Biochemist: The target is a bacterial transposase of the IS3/IS911 family, with this sequence: MAKKLSTEEKMAIILEGLRREKSVSQICREHGISQAQYYKWRDRFLEGAKEGLENGKKSRVKQLEEKIEELQKVIGKQTIVIETLKKTVVHPGNGK

The starting minibinder is: MSDEEELEEALKIFDDFRKALEESGNKVSAKVVELLTEEIKEAAKNGDTEEAFALLFGFVRFMIRDNEQ

Backbone model:
């Protein structure tokens, strides 16, 4: 019953539903989730979309850049940990 | 600056982000950005730049919030 899906998997499922190529019930069956879970994730996605569009004083591009920088810091923390562990293991072909 | 020029700039920022994800080995995130790009192209094809920006913000904010939990 409890599904442990990564953030990326949830996002992919949300995007699949927005395309309208499959019904919500079909998507949920294929991914083993309830429709309630799907709509909860979709609603959070849409809420974020609305909040991002609310600030009329800044350009949309500037707002997006700021949010991507914020996201990169979250991912960068994970990347830094991975890079530190990899220092003891040589990776071939790091381009210049 | 027109809405289309603004969207093109936003898509360039996202493409740079996708490349950074691939370089860090985060193939799943790069694939999600690719899917998002397809939805944005559909919105742009219909002349709906507000929908395109809604998709971009929905993605970024969802990713931040879900990763914080």
């Amino acid at each position: 019953m409890a599904k442990k899906l990564s953030t990326e998997e949830k996002m992919a499922i949300i995007l699949e539903g927005l395309r309208r190529e499959k019904s919500v019930s079909q998507i949920c069956r294929e991914h083993g989730i309830s429709q309630a879970q799907y709509y909860k994730w979709r609603d959070r996605f849409l809420e974020g979309a609305k909040e991002g569009l609310e600030n009329g004083k800044k350009s949309r591009v500037k707002q997006l850049e700021e949010k991507i920088e914020e996201l990169q810091k979250v991912i960068g923390k994970q990347t830094i940990v991975i890079e530190t562990l990899k220092k003891t293991v040589v990776h071939p072909g790091n381009g210049k | 600056m027109s809405d289309e020029e603004e969207l093109e700039e936003a898509l360039k920022i996202f493409d740079d982000f996708r490349k950074a994800l691939e370089e860090s080995g985060n193939k799943v995130s790069a694939k999600v950005v690719e899917l998002l790009t397809e939805e944005i192209k559909e919105a742009a094809k219909n002349g709906d730049t507000e929908e395109a920006f809604a998709l971009l913000f929905g993605f970024v904010r969802f990713m931040i919030r879900d990763n914080e939990q």

Structural biologist: The structures and binding effects all come from prediction, so they are plausible guesses rather than measurements.

Biochemist: The first candidate carries binder edits A54I/V60E/R61P. A54 touches target L53, V60 meets target K67, I68 and L71, and R61 pairs with target E51.

Structural biologist: The predicted effect is strongly negative, with no reliable complex. Proline probably disrupts helix 3, and glutamate brings charge into a greasy contact.

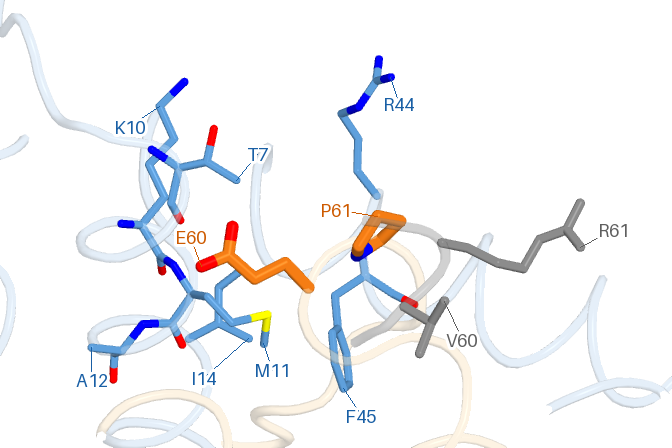
R61P/V60E overlaid on the earlier pose near target M11, R44 and F45, with old side chains gray, new ones orange and target residues blue. In every panel, a dashed line is a polar contact in that particular model; the text follows the consensus of the predictions, so the two can differ.

Biochemist: Back on the starting design, what about F17S/L21H/V32T? F17 rests on target I68, L71 and Q72, L21 on target I75, and V32 on target E8 and M11.

Structural biologist: The modelled interaction gets much weaker. H21 keeps its partner and T32 hydrogen-bonds to the backbone of target E8, but S17 only grazes the target. Lost hydrophobic surface is the likely cost.

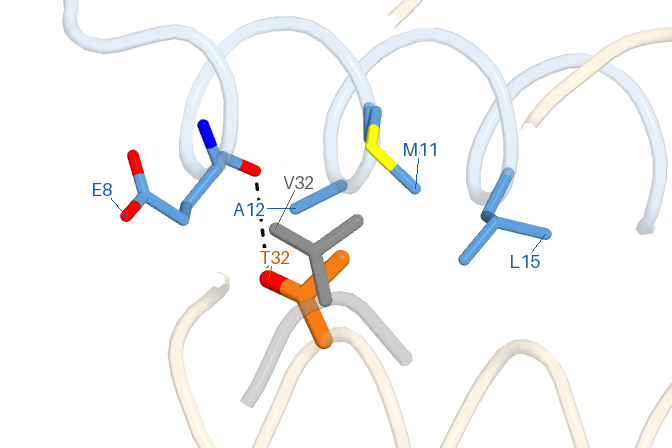
V32T beside target E8, M11, A12 and L15.

Biochemist: And E39Y/L55M/F62I? E39 pairs with target R19, L55 touches target F45, and F62 nestles among target T7, K10, M11, I14, W41, R44 and F45.

Structural biologist: The predicted effect is very negative. Y39 trades the salt bridge for target L15, and M55 adds target L18, but I62 retains only target I14, R44 and F45. Isoleucine probably underfills that pocket.

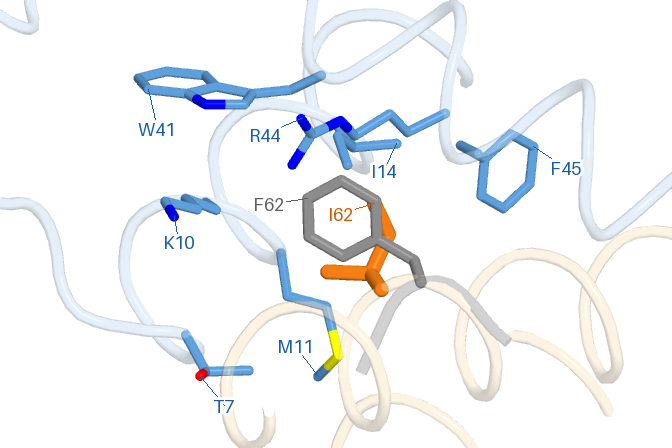
F62I among target M11, I14, W41, R44 and F45.

Biochemist: Next is E39R/A54L/M63R. Besides the E39 salt bridge and A54's contact with target L53, this involves M63, against target T7, E8, M11 and L71.

Structural biologist: The modelled interaction weakens sharply, leaving the placement uncertain. R39 may repel target R19, and R63 may bury a charge.

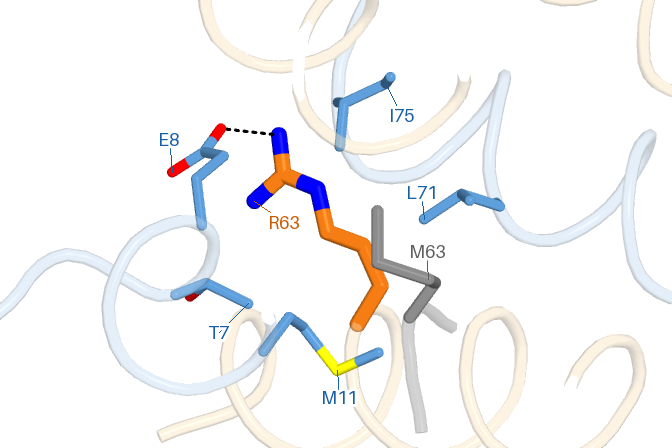
M63R near target T7, E8, M11 and L71.

Biochemist: How does E9D/R18K/R65T fare? E9 touches target V61 near target E65, R18 has no lasting contact, and R65 pairs with target E51.

Structural biologist: The predicted effect is negative. D9 keeps target V61, K18 stays clear, and T65 merely brushes target R44. Losing the E51 salt bridge plausibly matters, and binder F62 also slips off target F45.

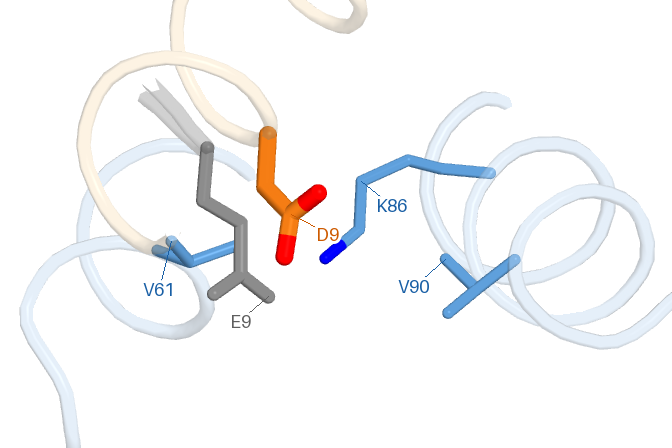
E9D with target V61, K86 and V90.

Biochemist: What of F17D/E50I/G58F? F17 covers the target's I68 patch, E50 touches target L53, and G58 skims target F45, G48 and A49.

Structural biologist: A much weaker modelled interaction, without a dependable arrangement. Aspartate suits that patch poorly, and a ring at 58 probably lacks room.

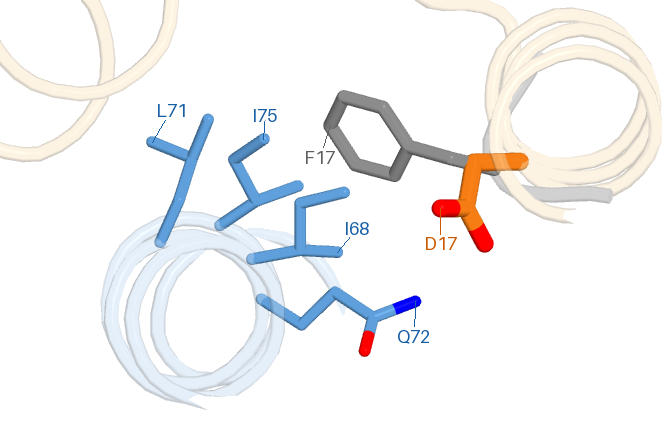
F17D overlaid on the earlier pose beside target I68, L71, Q72 and I75.

Biochemist: Then A20F/S29I/V32L. A20 has no steady partner, S29 hydrogen-bonds to target E8, and V32 touches target E8 and M11.

Structural biologist: The predicted effect is strongly positive, and this becomes the working design. F20 reaches target Q72, I29 spans target E8 and I75, and L32 adds target A12. Larger hydrophobic side chains seem to fill spare space, though no edit can be credited individually.

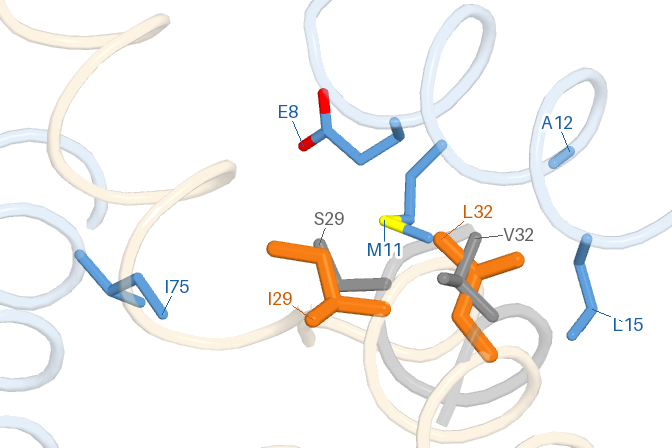
V32L/S29I near target E8, M11, A12 and I75.

Biochemist: On that background, A54P/G58Q/R65D? A54 now touches target A49, G58 skims the same region, and R65 pairs with target E51.

Structural biologist: The modelled interaction becomes far weaker, and no convincing complex forms. Proline may distort the helix, glutamine may crowd the target, and aspartate would repel target E51.

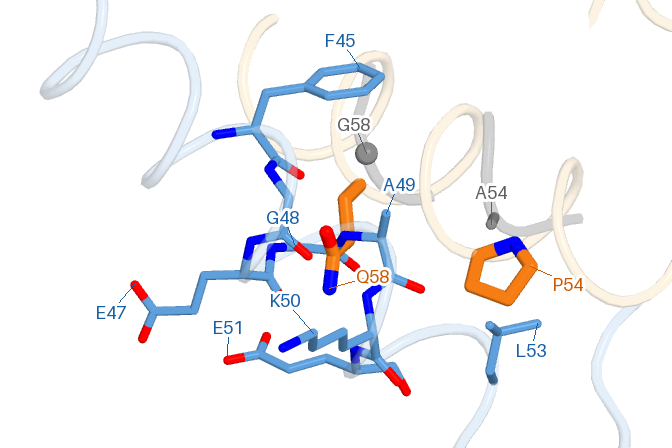
A54P/G58Q overlaid on the earlier pose near target F45, G48, A49 and L53.

Biochemist: What about F14D/S24Y/R65N? F14 grazes target I68, S24 grazes target T79, and R65 holds its salt bridge.

Structural biologist: Strongly negative in the prediction, with the docking unresolved. Asparagine cannot replace that charge, and D14 may destabilize the binder's own core.

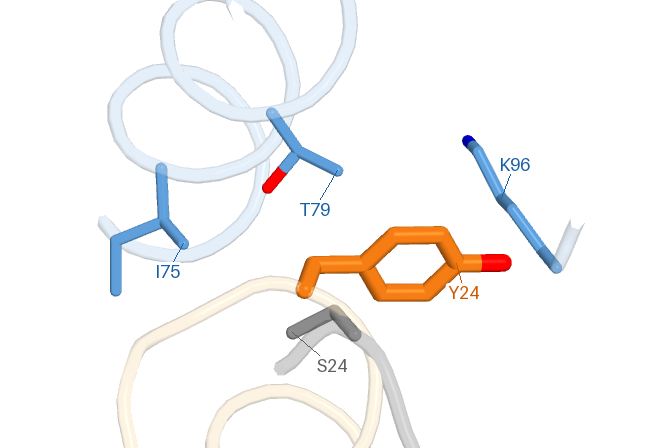
S24Y overlaid on the earlier pose near target I75 and T79.

Biochemist: And F20M/I29K/L56Y? F20 touches target Q72, I29 target E8 and I75, and L56 target L64.

Structural biologist: The modelled interaction weakens greatly, and the binder has no trustworthy position. Lysine may suit target I75 poorly despite the nearby acid, and tyrosine may crowd target L64.

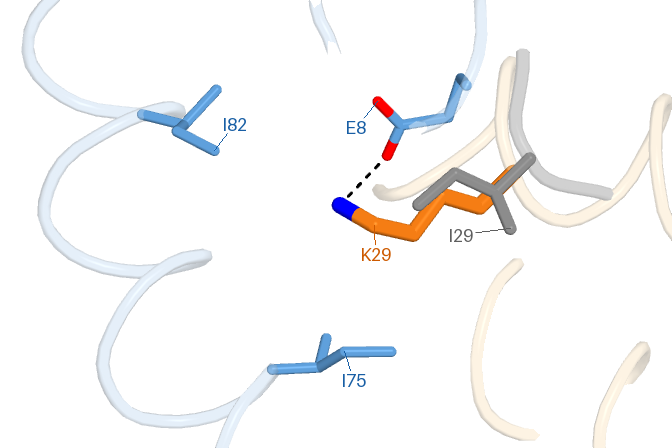
I29K near target E8, I75 and I82.

Biochemist: Consider V28K/L55M/F62Y. V28 meets target E8, L55 meets target F45, and F62 fills the pocket by target W41.

Structural biologist: The predicted effect is markedly negative. K28 loses steady contact and M55 hardly reaches target F45, while Y62 keeps the old ring's partners. Burying its hydroxyl could be costly, but the looser packing could equally be responsible.

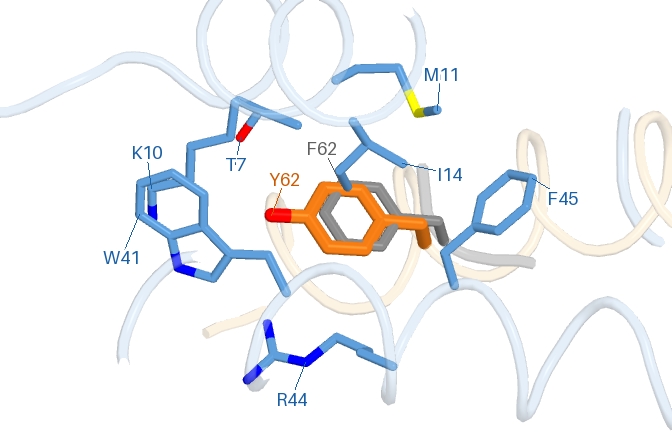
F62Y among target M11, I14, W41, R44 and F45.

Biochemist: What happens with I13T/L35F/L55E? I13 touches target E65, L35 target L15, and L55 target F45.

Structural biologist: The modelled interaction is far weaker, with no reliable geometry. Glutamate against the target's F45 ring is a plausible culprit.

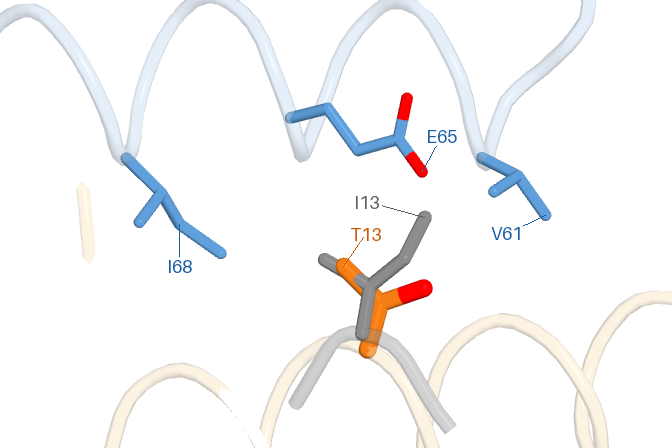
I13T near target V61, E65 and I68.

Biochemist: And E39D/F59Y/I64V? E39 pairs with target R19, F59 touches target M11, and I64 lies against target K67, E70 and L71.

Structural biologist: The predicted effect is large and negative. D39 keeps the salt bridge and Y59 adds target F45, but V64 retains only target L71. Packing also thins at binder I29 and F57, so these modest changes may loosen the wider fit.

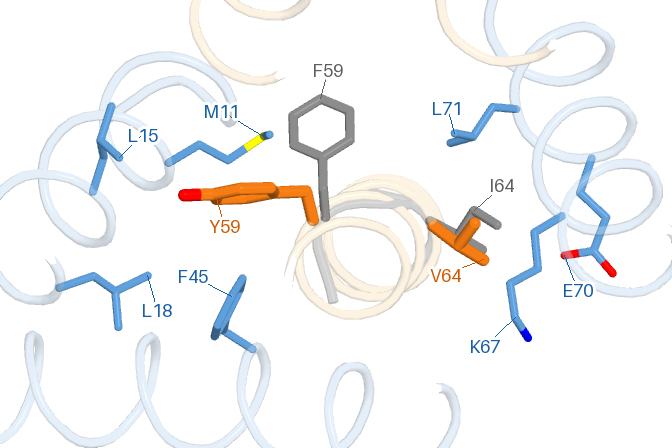
F59Y/I64V near target M11, F45, K67, E70 and L71.

Biochemist: Next, V28F/L32R/D66T. V28 touches target E8, and L32 target E8, M11 and A12. D66 hydrogen-bonds to target T7 and pairs with target K10.

Structural biologist: The modelled interaction gets much weaker, with no settled placement. Arginine probably fits poorly against target M11, and threonine gives up the salt bridge.

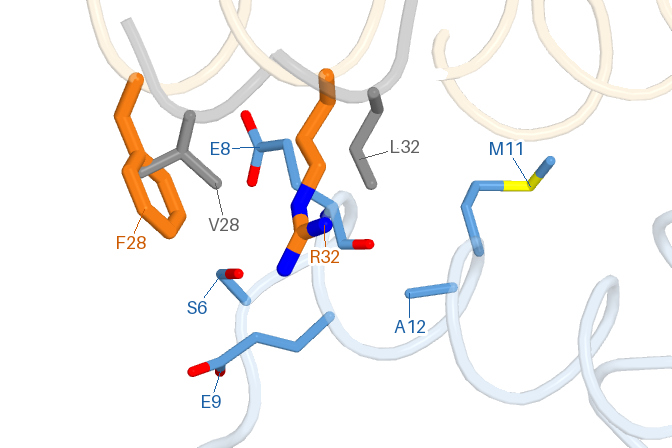
L32R/V28F near target E8, M11 and A12.

Biochemist: How about E9N/L32W/G58L? E9 touches target V61, L32 sits against target M11 and its neighbours, and G58 skims target F45, G48 and A49.

Structural biologist: A strongly negative predicted effect, and the complex is uncertain. Tryptophan and leucine may both be too bulky here.

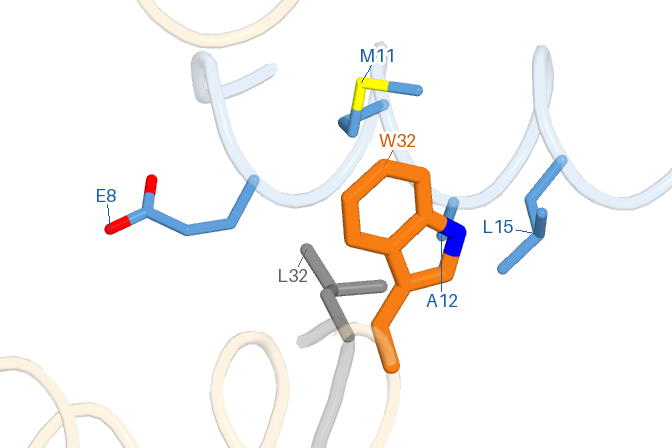
L32W overlaid on the earlier pose near target E8, M11, A12 and L15.

Biochemist: And F53L/A54G/I64K? F53 touches target R60, A54 target A49, and I64 target K67, E70 and L71.

Structural biologist: The modelled interaction weakens considerably. Binder L53 keeps target R60 and adds target L53, while G54 makes only glancing contact. K64 forms a salt bridge with target E70 but leaves K67 and L71. The new charge pair apparently cannot offset the lost packing.

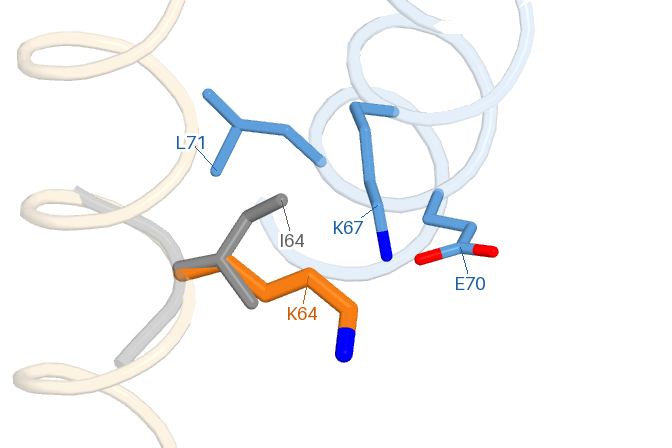
I64K beside target K67, E70 and L71.

Biochemist: What of F17K/A54G/F57P? F17 now covers target I68, L71, Q72 and I75, A54 touches target A49, and F57 meets target R60, Q63 and L64.

Structural biologist: The predicted effect is heavily negative, without a credible complex. Both rings are gone, and glycine and proline probably destabilize helix 3.

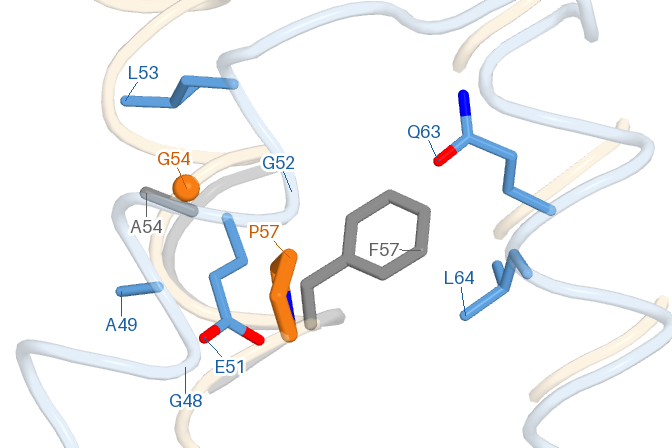
F57P/A54G overlaid on the earlier pose near target A49, L53, Q63 and L64.

Biochemist: Then I13K/L35E/E39L. I13 touches target E65, L35 touches target L15, and E39 pairs with target R19.

Structural biologist: The modelled interaction gets stronger, so these edits are kept. K13 retains its contact with target E65 and adds a salt bridge. E35 only brushes target L15 and R19, while L39 lies against target L18 and R19. The new charge pair and hydrophobic contact may together outweigh the losses.

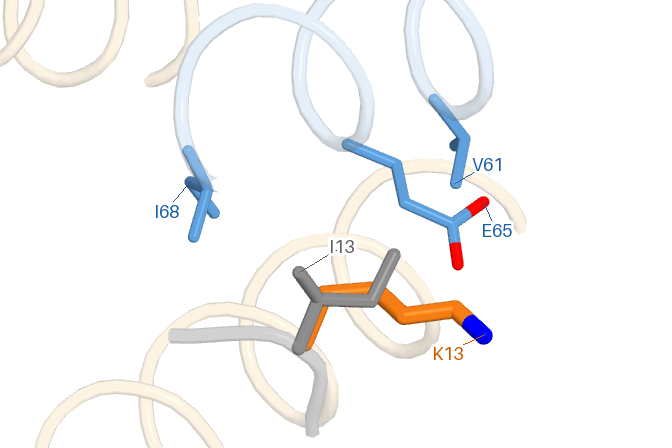
I13K near target V61, E65 and I68.

Biochemist: Which design comes out best overall?

Structural biologist: The one combining A20F/S29I/V32L with I13K/L35E/E39L, whose modelled interaction is far stronger than the starting design's: MSDEEELEEALKKFDDFRKFLEESGNKVIAKLVEELTELIKEAAKNGDTEEAFALLFGFVRFMIRDNEQ

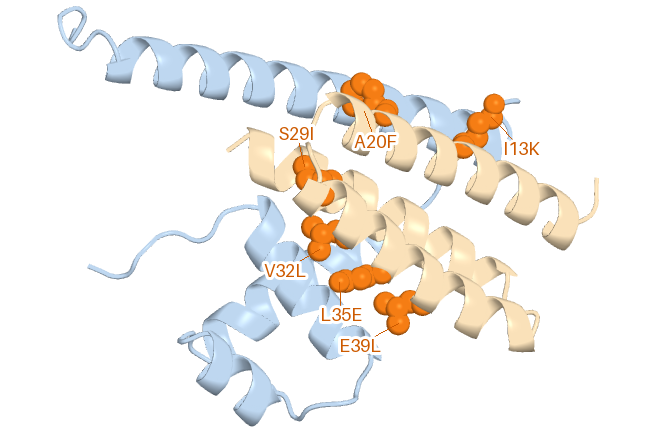
The final complex, with the target pale blue, the binder pale orange and side chains that differ from the start as orange spheres.

Biochemist: So what does this target want from a binder?

Structural biologist: The predictions favor a broad hydrophobic face, although the edits always come in groups, so single-position preferences are inferences. On binder helix 3, F62 fills the pocket by target W41 and F45, supported by L55, F59 and M63. L56, F57, V60 and I64 cover the target helix from L64 to L71. On helices 1 and 2, the predictions favor aromatic rings at 17 and 20, near target Q72, and aliphatic side chains at 29, 32 and 39, facing target I75, M11 and L18 respectively.

Complementary charges surround that face: binder D3 and E6 with target R60, K13 with target E65, R65 with target E51, and D66 with target K10 and R44. Binder R61 hydrogen-bonds to the target backbone around E51.

The predictions favor keeping alanine at binder position 54 and glycine at 58. They disfavor proline in helix 3, charge on hydrophobic contacts such as 17, 32, 55, 60 and 63, oversized side chains at 32, and trading the packing at 64 for a salt bridge.